User: The target is a bacteriocin transporter from Bacillales, and the sequence here may be just one domain of it. The binder is a nanobody of 114 residues, which I number straight along the chain.
Target: MKNKIFGAILYLSLALGLSTAAYASTEYAEGGTWSHGVGSKYVWSYYYHGHKGHGATAIGKYRSFSGYTRAGVKAKASATKNNWWVNRAYYNIY
Starting binder: QVQLVESGGGLVQAEGSLRLSCLVSGDLFSIAVLGWYRQAPGKQREFVARINSEGITDYADSVRGRFTISKDNSKKTLYLQMGSLQPEDTAVYYCRLYALRDYWGQGTQVTVSS

In silico complex, binder last:
Amino acid sequence: MKNKIFGAILYLSLALGLSTAAYASTEYAEGGTWSHGVGSKYVWSYYYHGHKGHGATAIGKYRSFSGYTRAGVKAKASATKNNWWVNRAYYNIY
Amino acid sequence: QVQLVESGGGLVQAEGSLRLSCLVSGDLFSIAVLGWYRQAPGKQREFVARINSEGITDYADSVRGRFTISKDNSKKTLYLQMGSLQPEDTAVYYCRLYALRDYWGQGTQVTVSS
């Protein structure tokens, strides 16, 4: 389950002739679908849960919060990448 | 998945030179901050040097002028050129990658004899 989707976004970026290389992952997490990654300019976190209120957070040069997001709606957060520190992506369930 | 494998450690005499390498698997190399840390016996792990995705470098004061960090994006390899080595540089040297998480190598031993 861990090694599943992580190359897909990188492939798509290369196929479109975009600048390099992102790490991206999509995984099932706590009953929802969590997509997150970091590229040349942004860190991002997207989380969808069909049954519970939820949220997403991205931390780069600043913190970005989706806020409370209803079941059935994708929560989205992104921030400018920090070039000197760890960037972080999170999701949460209410 | 990201793996970091250090190599190039060994025994060297004082005032000598050594070059460490860290081979990085995975997709994060070109966008991450990469660094070297070291840990001497009985001490806490300490920062040595780092290089960001734009190629800008930063060094601990104790190694500035003697050590040079560099990287080769095509080989996904981080380097530490260590010169003017002293016994106080004896430690296990660790490669670190900063991206969404911290990733660490297993370390390579550097021993500087007087």
């Amino acid at each position: 389950m861990k090694n599943k989707i992580f190359g897909a976004i990188l492939y798509l970026s290369l196929a479109l002739g975009l600048s390099t290389a992102a790490y991206a992952s999509t995984e099932y997490a706590e009953g929802g679908t969590w997509s997150h990654g970091v590229g040349s300019k942004y860190v991002w976190s997207y989380y969808y849960h069909g049954h519970k209120g939820h949220g997403a957070t991205a931390i780069g040069k600043y913190r970005s919060f989706s806020g409370y997001t209803r079941a059935g709606v994708k929560a989205k957060a992104s921030a400018t990448k920090n070039n000197w520190w760890v960037n972080r992506a999170y999701y949460n369930i209410y | 998945q990201v793996q970091l494998v250090e190599s190039g450690g060994g025994l060297v005499q004082a005032e000598g030179s050594l070059r460490l390498s860290c081979l990085v698997s995975g997709d994060l190399f070109s966008i991450a901050v990469l660094g070297w840390y070291r840990q001497a016996p009985g001490k806490q792990r300490e920062f040595v040097a780092r290089i960001n995705s734009e190629g800008i470098t930063d060094y601990a004061d104790s190694v500035r002028g003697r050590f040079t960090i560099s990287k080769d994006n095509s080989k996904k390899t981080l380097y530490l050129q260590m010169g003017s080595l002293q016994p106080e540089d004896t430690a296990v040297y660790y490669c670190r990658l900063y991206a969404l998480r911290d990733y660490w190598g297993q370390g390579t031993q550097v021993t500087v004899s007087s």
What does the site look like, and how are outcomes judged?

Expert: The site joins strand residues (Ala22, Tyr23, His36, Gly37, Val38, Val43, Arg88) to loop residues (Ala21, Gly39, Ser40, Lys81, Asn83, Trp84, Trp85, Val86, Asn87). It is largely greasy and aromatic, with some polar and positively charged groups. Structures and binding outcomes alike are computed from modelled interfaces, not measured, so whether any design really binds is unknown.

User: Step 1 puts tryptophan in place of Thr57 and phenylalanine in place of Asp58, both in CDR2. The starting binder, our first parent, has no reliable modelled pose, so I can't say what either residue touches. Does this pair give better predicted affinity than the parent has?

Expert: No, poorer predicted affinity, so the parent stays. The new aromatic residues have no dependable contacts either, and the models don't show why they cost binding.

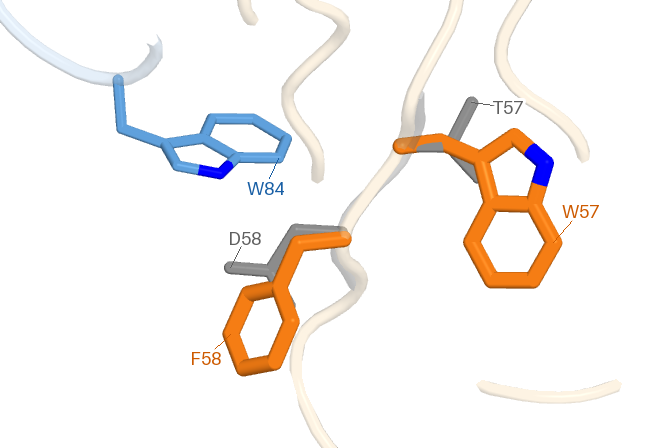
Tryptophan in place of Thr57 and phenylalanine in place of Asp58, with target Trp84 in blue; old side chains are gray, new ones orange. In every panel, a dashed line is a polar contact in that particular model; the text goes by what most predictions agree on, which may be fewer bonds.

User: Step 2 changes Ile31 in CDR1 to phenylalanine and Leu100 in CDR3 to isoleucine. The old contacts are still unknown. After this, is binding predicted to go down?

Expert: Yes, it is predicted to go down, and the parent is kept. Both changes swap one greasy side chain for another, so shape may matter more than polarity here. Without a trustworthy pose, that is only a guess.

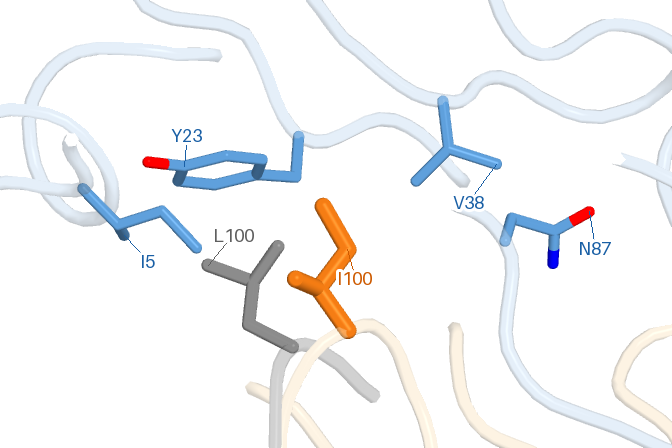
Isoleucine in place of Leu100, with target Ile5, Tyr23, Val38 and Asn87.

User: Step 3 places tyrosine at Ile56 in CDR2 and leucine at Asp102 in CDR3. Neither old residue has a contact we can rely on. Can this variant out-bind the parent?

Expert: No, it is predicted to fall short, and the parent is unchanged. The new residues can't be placed with confidence, so the contacts offer no explanation.

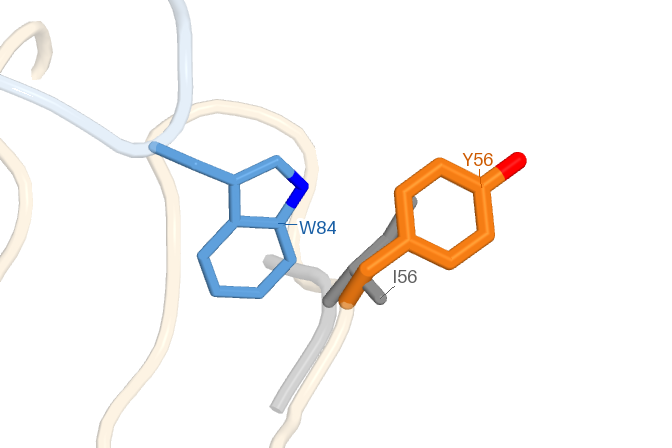
Tyrosine in place of Ile56, with target Trp84.

User: Step 4 shortens an acid, aspartate in place of Glu54 in CDR2, and puts a second aspartate in place of Tyr98 in CDR3. Contacts for the old pair remain unclear. Is predicted affinity better than the parent's?

Expert: No, it is poorer, and the parent stays. No settled contacts appear. Aspartate at 98 trades an aromatic ring for a small charged group, which may suit a greasy surface badly, but the two changes can't be separated.

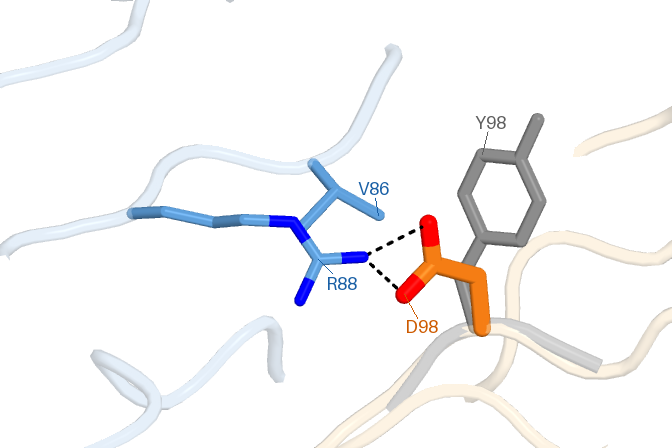
Aspartate in place of Tyr98, with target Val86 and Arg88.

User: Step 5 brings two positive charges into CDR1: arginine in place of Asp27 and arginine in place of Ser30. What the old residues touch is still uncertain. Is the binding predicted to drop?

Expert: No, it stays about level. That is no gain, so the parent is retained. Neither arginine has a confident contact, so the models don't say whether the charges do anything.

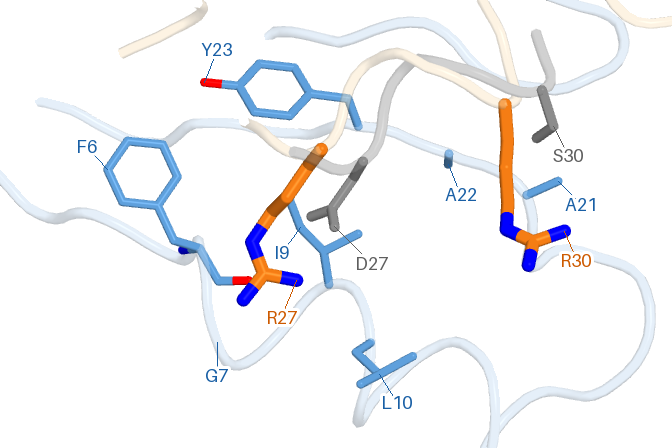
Arginine in place of Asp27 and of Ser30, with target residues including Phe6, Leu10, Ala21, Ala22 and Tyr23.

User: Step 6 replaces Arg50 in CDR2 with methionine and Ala99 in CDR3 with lysine, in effect moving a positive charge from one loop to another. The old contacts are again unresolved. Can the variant out-bind the parent?

Expert: No, predicted binding is worse, and the parent holds. The pose is still unreliable. Losing the charge at 50 or adding one at 99 could be responsible, and this pair can't tell us which.

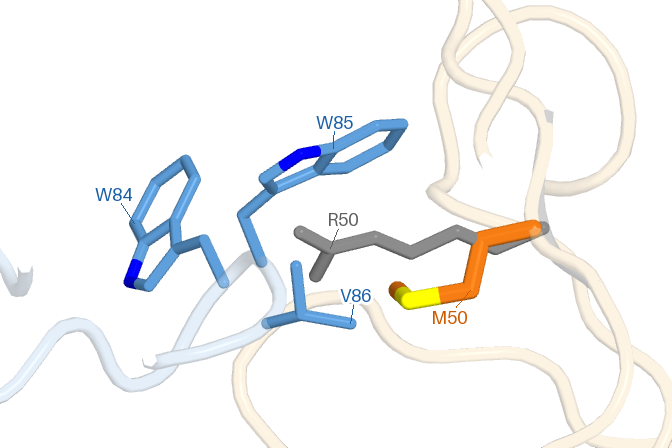
Methionine in place of Arg50, with target Trp84, Trp85 and Val86.

User: Step 7 puts histidine in place of Ile56 and leucine in place of Tyr98. As before, no contacts are known for the old residues. Does the pair give better predicted affinity than the parent has?

Expert: Yes, better predicted affinity, and both changes carry forward into a new parent. A confident pose now appears: His56 rests against Trp84, and Leu98 sits on Trp85 and Val86. An aromatic ring beside tryptophan and a greasy side chain beside valine are both plausible matches, though the credit is shared.

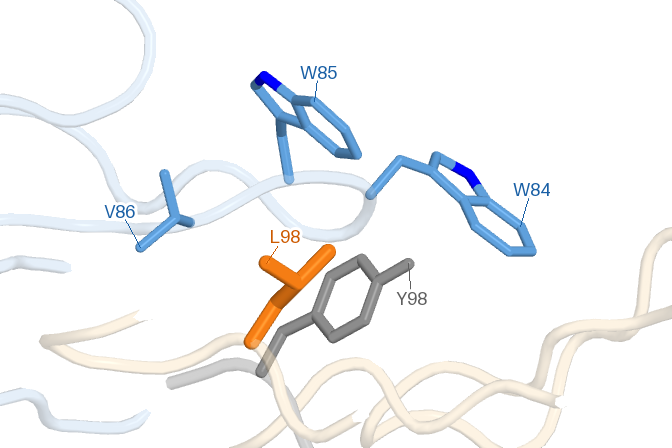
Leucine in place of Tyr98, with target Trp84, Trp85 and Val86.

User: Step 8 tries leucine in place of Arg50 and threonine in place of Glu54. In the new parent, the Arg50 side chain hydrogen-bonds to the backbone of Trp84 and lies against that residue, while Glu54 only grazes Asn83. After this, does predicted binding go down?

Expert: Yes, and by a lot, so the parent stays. The confident pose disappears. Leucine can't make arginine's side-chain hydrogen bond, which is a likely part of the loss, though threonine came along with it.

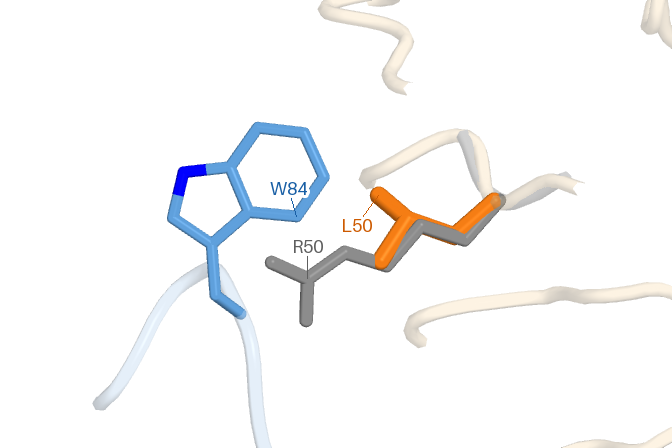
Leucine in place of Arg50, with target Trp84.

User: Step 9 is a single change in CDR1: leucine in place of Val33, which packs against Trp84. Can it out-bind the parent?

Expert: Yes, it is predicted to, and Leu33 joins the parent. It still packs against Trp84, and its slightly larger greasy side chain may fill that spot better. Around it, Asn52 now packs on Asn83, Ser53 hydrogen-bonds to Asn83, and the backbone of Ile31 bonds to Lys81. In exchange, Asp27 loses Tyr23 and Ile31 loses Ala22.

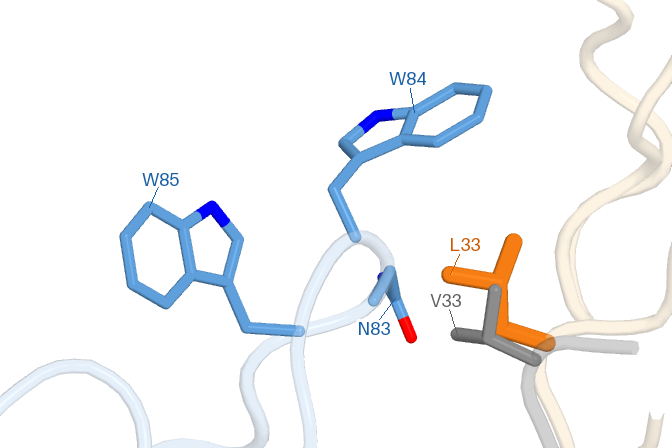
Leucine in place of Val33, with target Asn83, Trp84 and Trp85.

User: Step 10 changes two CDR3 residues: isoleucine in place of Leu98, which covers Trp85 and Val86, and asparagine in place of Arg101, which has only marginal contact with Val86 and Arg88. Is predicted affinity better than the parent's?

Expert: No, far poorer, and the parent is kept. No reliable contacts remain. Isoleucine is as greasy as leucine but differently shaped, so fit at 98 may be strict; the change at 101 could also contribute.

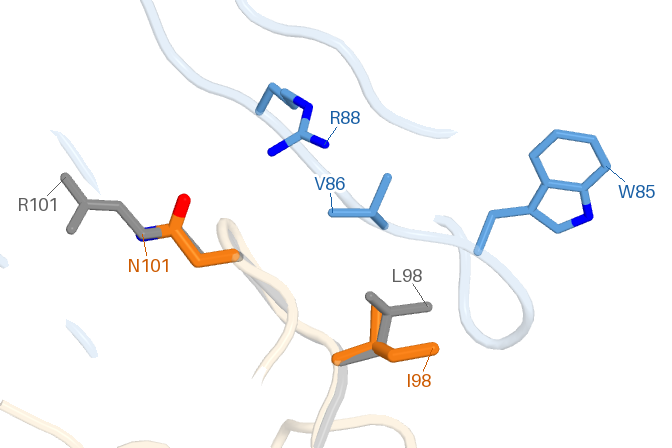
Isoleucine in place of Leu98 and asparagine in place of Arg101, with target Trp85, Val86 and Arg88.

User: Step 11 puts glutamine in place of Asn52, which packs on Asn83 and Trp84, and leucine in place of His56, which packs on Trp84. Is binding predicted to go down?

Expert: Yes, sharply, so the parent stands. The modelled interface is lost. Glutamine is longer than asparagine, and leucine lacks histidine's aromatic ring; either could disturb the fit around Trp84.

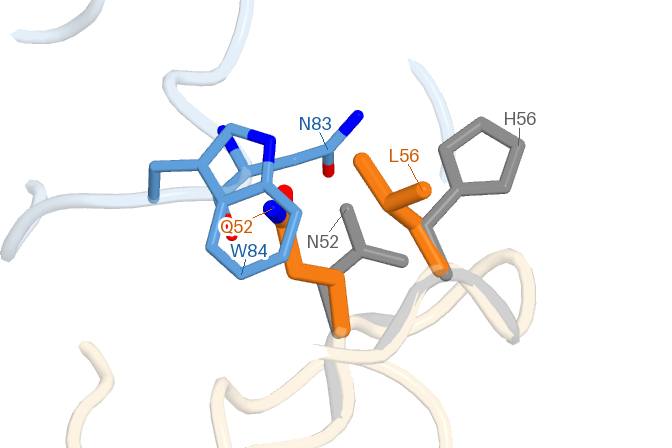
Glutamine in place of Asn52 and leucine in place of His56, with target Asn83 and Trp84.

User: Step 12 puts aspartate in place of Gly26 in CDR1. The glycine has no lasting contact with the target. Can this variant out-bind the parent?

Expert: No, it is predicted to fall far short, and the parent remains. The contacts don't explain it, as the glycine made none. Aspartate does add bulk and charge where there was no side chain, which may upset the loop.

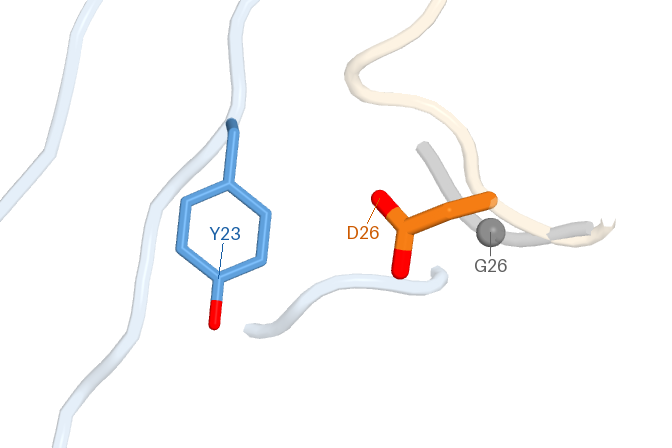
Aspartate in place of Gly26, with target Tyr23.

User: Step 13 puts tyrosine in place of Leu98 and serine in place of Leu100. Leu98 still covers Trp85 and Val86. Leu100 packs on Tyr23, Val38 and Asn87, and its backbone hydrogen-bonds to Arg88. Does this pair improve predicted affinity over the parent?

Expert: No, it is much poorer, and the parent is unchanged. The pose is no longer trustworthy. Serine is small and polar, so it probably can't replace leucine's greasy contacts, but the tyrosine may share the blame.

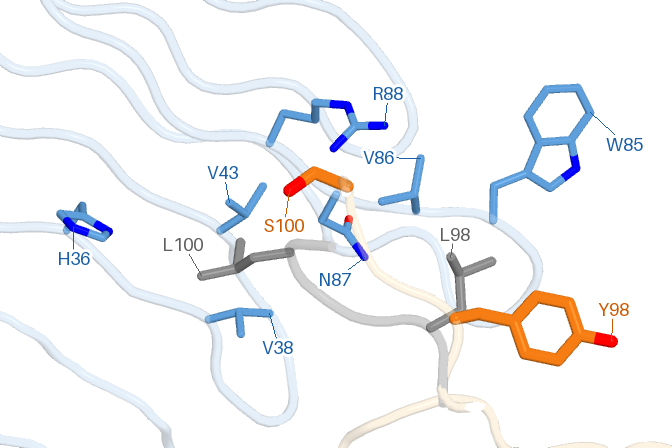
Tyrosine in place of Leu98 and serine in place of Leu100, with target residues including Val38, Trp85, Val86, Asn87 and Arg88.

User: Step 14 returns to Arg50, now packed on Trp84, and replaces it alone with glutamate. Does predicted binding go down?

Expert: Yes, by a wide margin, so the parent keeps its arginine. No dependable pose survives. This change stands alone, so the loss belongs to position 50, and the reversed charge is a likely cause.

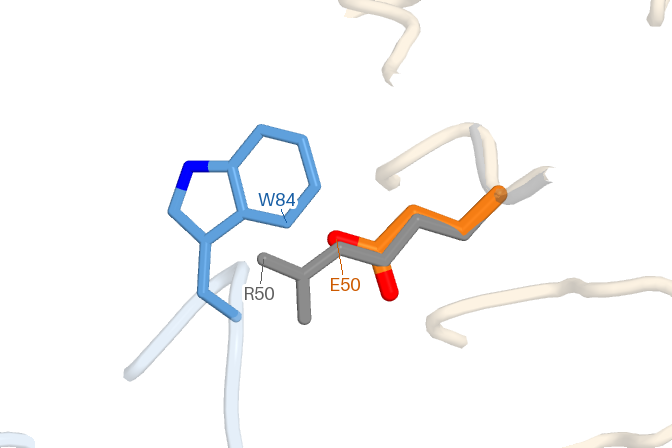
Glutamate in place of Arg50, with target Trp84.

User: Step 15 puts leucine in place of Glu54, which now hydrogen-bonds to Asn83. Can the variant out-bind the parent?

Expert: No, it is predicted to be far weaker, and the parent stays. The confident interface is gone. Leucine's side chain can't hydrogen-bond to Asn83, which probably accounts for some of the loss.

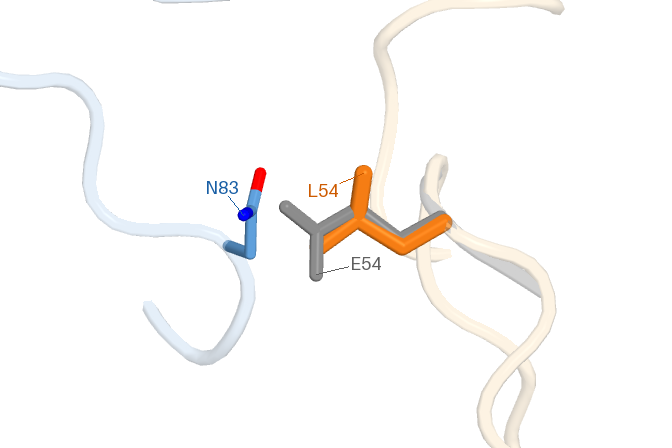
Leucine in place of Glu54, with target Asn83.

User: Step 16 keeps that leucine in place of Glu54, with its bond to Asn83, and adds phenylalanine in place of Leu28, a CDR1 residue packed on Tyr23. Is predicted affinity better than the parent's?

Expert: No, far poorer again, and neither change is kept. There is still no reliable pose. Leucine at 54 was already very costly alone, so this says little about phenylalanine at 28 except that it is no rescue.

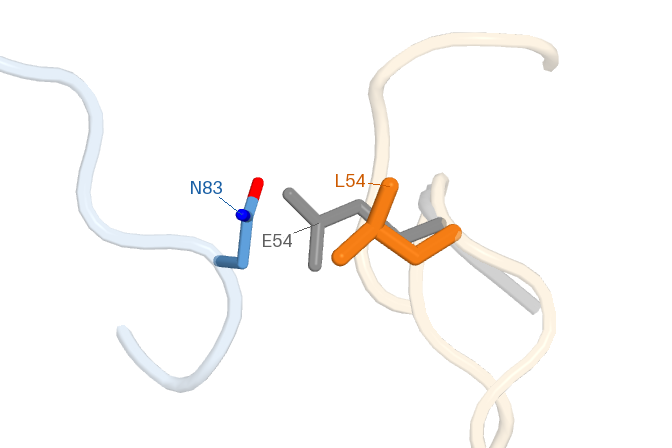
Leucine in place of Glu54, with target Asn83.

User: Step 17 puts leucine in place of Ala99, whose backbone hydrogen-bonds with the backbone of Asn87. Is binding predicted to go down?

Expert: No, it goes up, and Leu99 enters the parent. The backbone bond to Asn87 is kept, and the larger greasy side chain now packs on Val38, a likely source of the gain. Ile31 shifts from Val38 to Ala22.

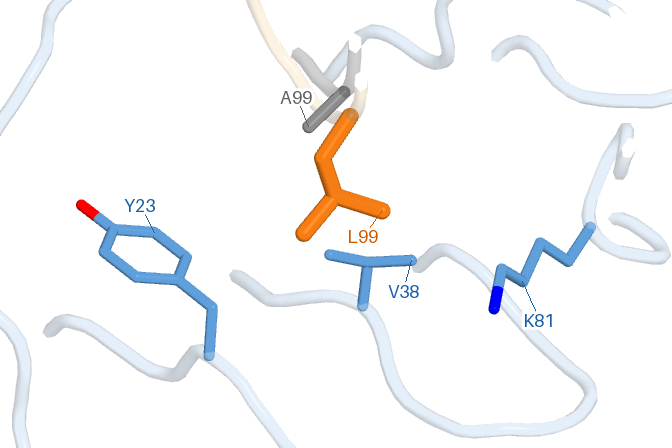
Leucine in place of Ala99, with target Tyr23, Val38 and Lys81.

User: Step 18 puts leucine in place of Asp27, which lightly brushes Ala21, and lysine in place of Ser53, which hydrogen-bonds to Asn83. Can this pair out-bind the parent?

Expert: No, it is predicted to be much worse, and the parent holds. The contacts can't be placed any more. Lysine is far longer than serine and charged, so it may disrupt the bond to Asn83, but leucine at 27 could matter too.

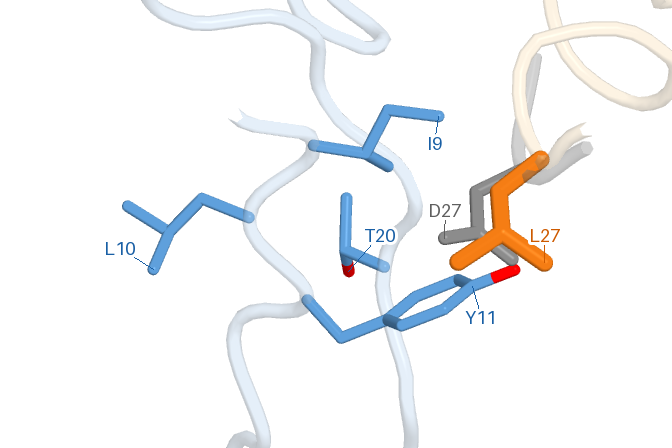
Leucine in place of Asp27, with target Ile9, Leu10, Tyr11 and Thr20.

User: Step 19 puts threonine in place of Asp27, with its slight touch on Ala21, and valine in place of Leu28, which packs on Tyr23. Does this give better predicted affinity than the parent has?

Expert: Yes, better, and both changes are carried forward. Val28 packs on Ala21 and Ala22 as well as Tyr23, while Thr27 has no steady contact. Ile31 also regains Val38, and Leu100 reaches Gly37. The compact greasy valine seems to suit this patch, though the pair was tested only together.

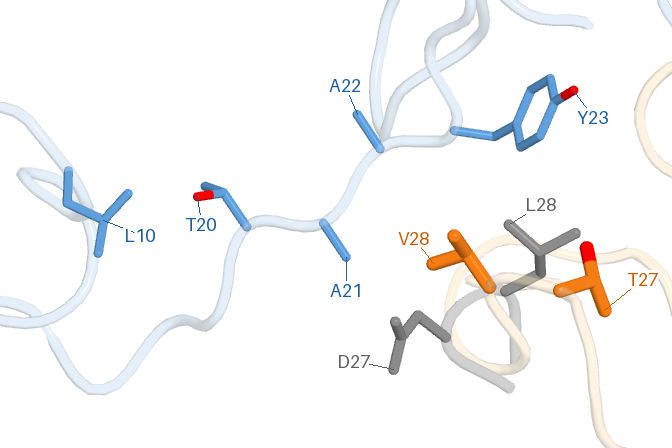
Threonine in place of Asp27 and valine in place of Leu28, with target Leu10, Thr20, Ala21, Ala22 and Tyr23.

User: Which design is the overall best?

Expert: The one from step 19, which is predicted to bind far better than the starting binder and has a confident modelled interface.
Best design: QVQLVESGGGLVQAEGSLRLSCLVSGTVFSIALLGWYRQAPGKQREFVARINSEGHTDYADSVRGRFTISKDNSKKTLYLQMGSLQPEDTAVYYCRLLLLRDYWGQGTQVTVSS

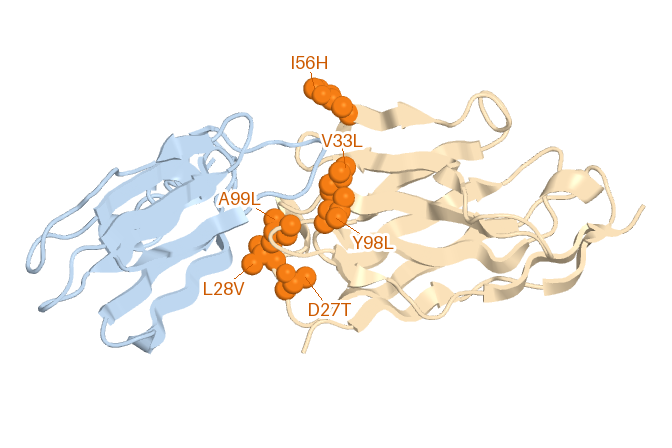
The whole final complex, target pale blue and binder pale orange, with the side chains that differ from the start as orange spheres.

User: What, then, does this target want from a binder?

Expert: The predictions favor a greasy CDR3 ridge, a CDR2 that combines aromatic and polar groups, and a compact greasy CDR1.

In CDR3, Leu98 covers Trp85 and Val86, Leu99 packs on Val38, and Leu100 reaches Tyr23, Gly37, Val38, Asn87 and Arg88. Leucine at 99 helps on its own. At 98, aspartate, isoleucine and tyrosine all do worse, and so do isoleucine and serine at 100, but always in pairs, so those lessons are softer.

In CDR2, keep Arg50 for its hydrogen bond to the backbone of Trp84: methionine, leucine and glutamate all lose there, glutamate with no other change. His56 and Asp58 also pack on Trp84, Asn52 on Trp84 and Asn83, and Ser53 hydrogen-bonds to Lys81 and Asn83. Changing any of these four once the pose is known is either costly within a pair or untested. Glu54 is worth keeping too, since leucine there is harmful alone, even though its contact with Asn83 is not among the final design's main ones.

In CDR1, Leu33 against Trp84 is a gain by itself. Val28 on Ala21, Ala22 and Tyr23 looks good alongside Thr27. Ile31 packs on Ala21, Ala22, Val38 and Gly39, and its backbone bonds to Lys81. Leave Gly26 alone, because aspartate there is very costly.

What to avoid, then, is removing or reversing the charge at 50, losing the acid at 54, or putting small polar or charged side chains where the CDR3 leucines meet the greasy surface. All of this is modelled preference, still to be tested by experiment.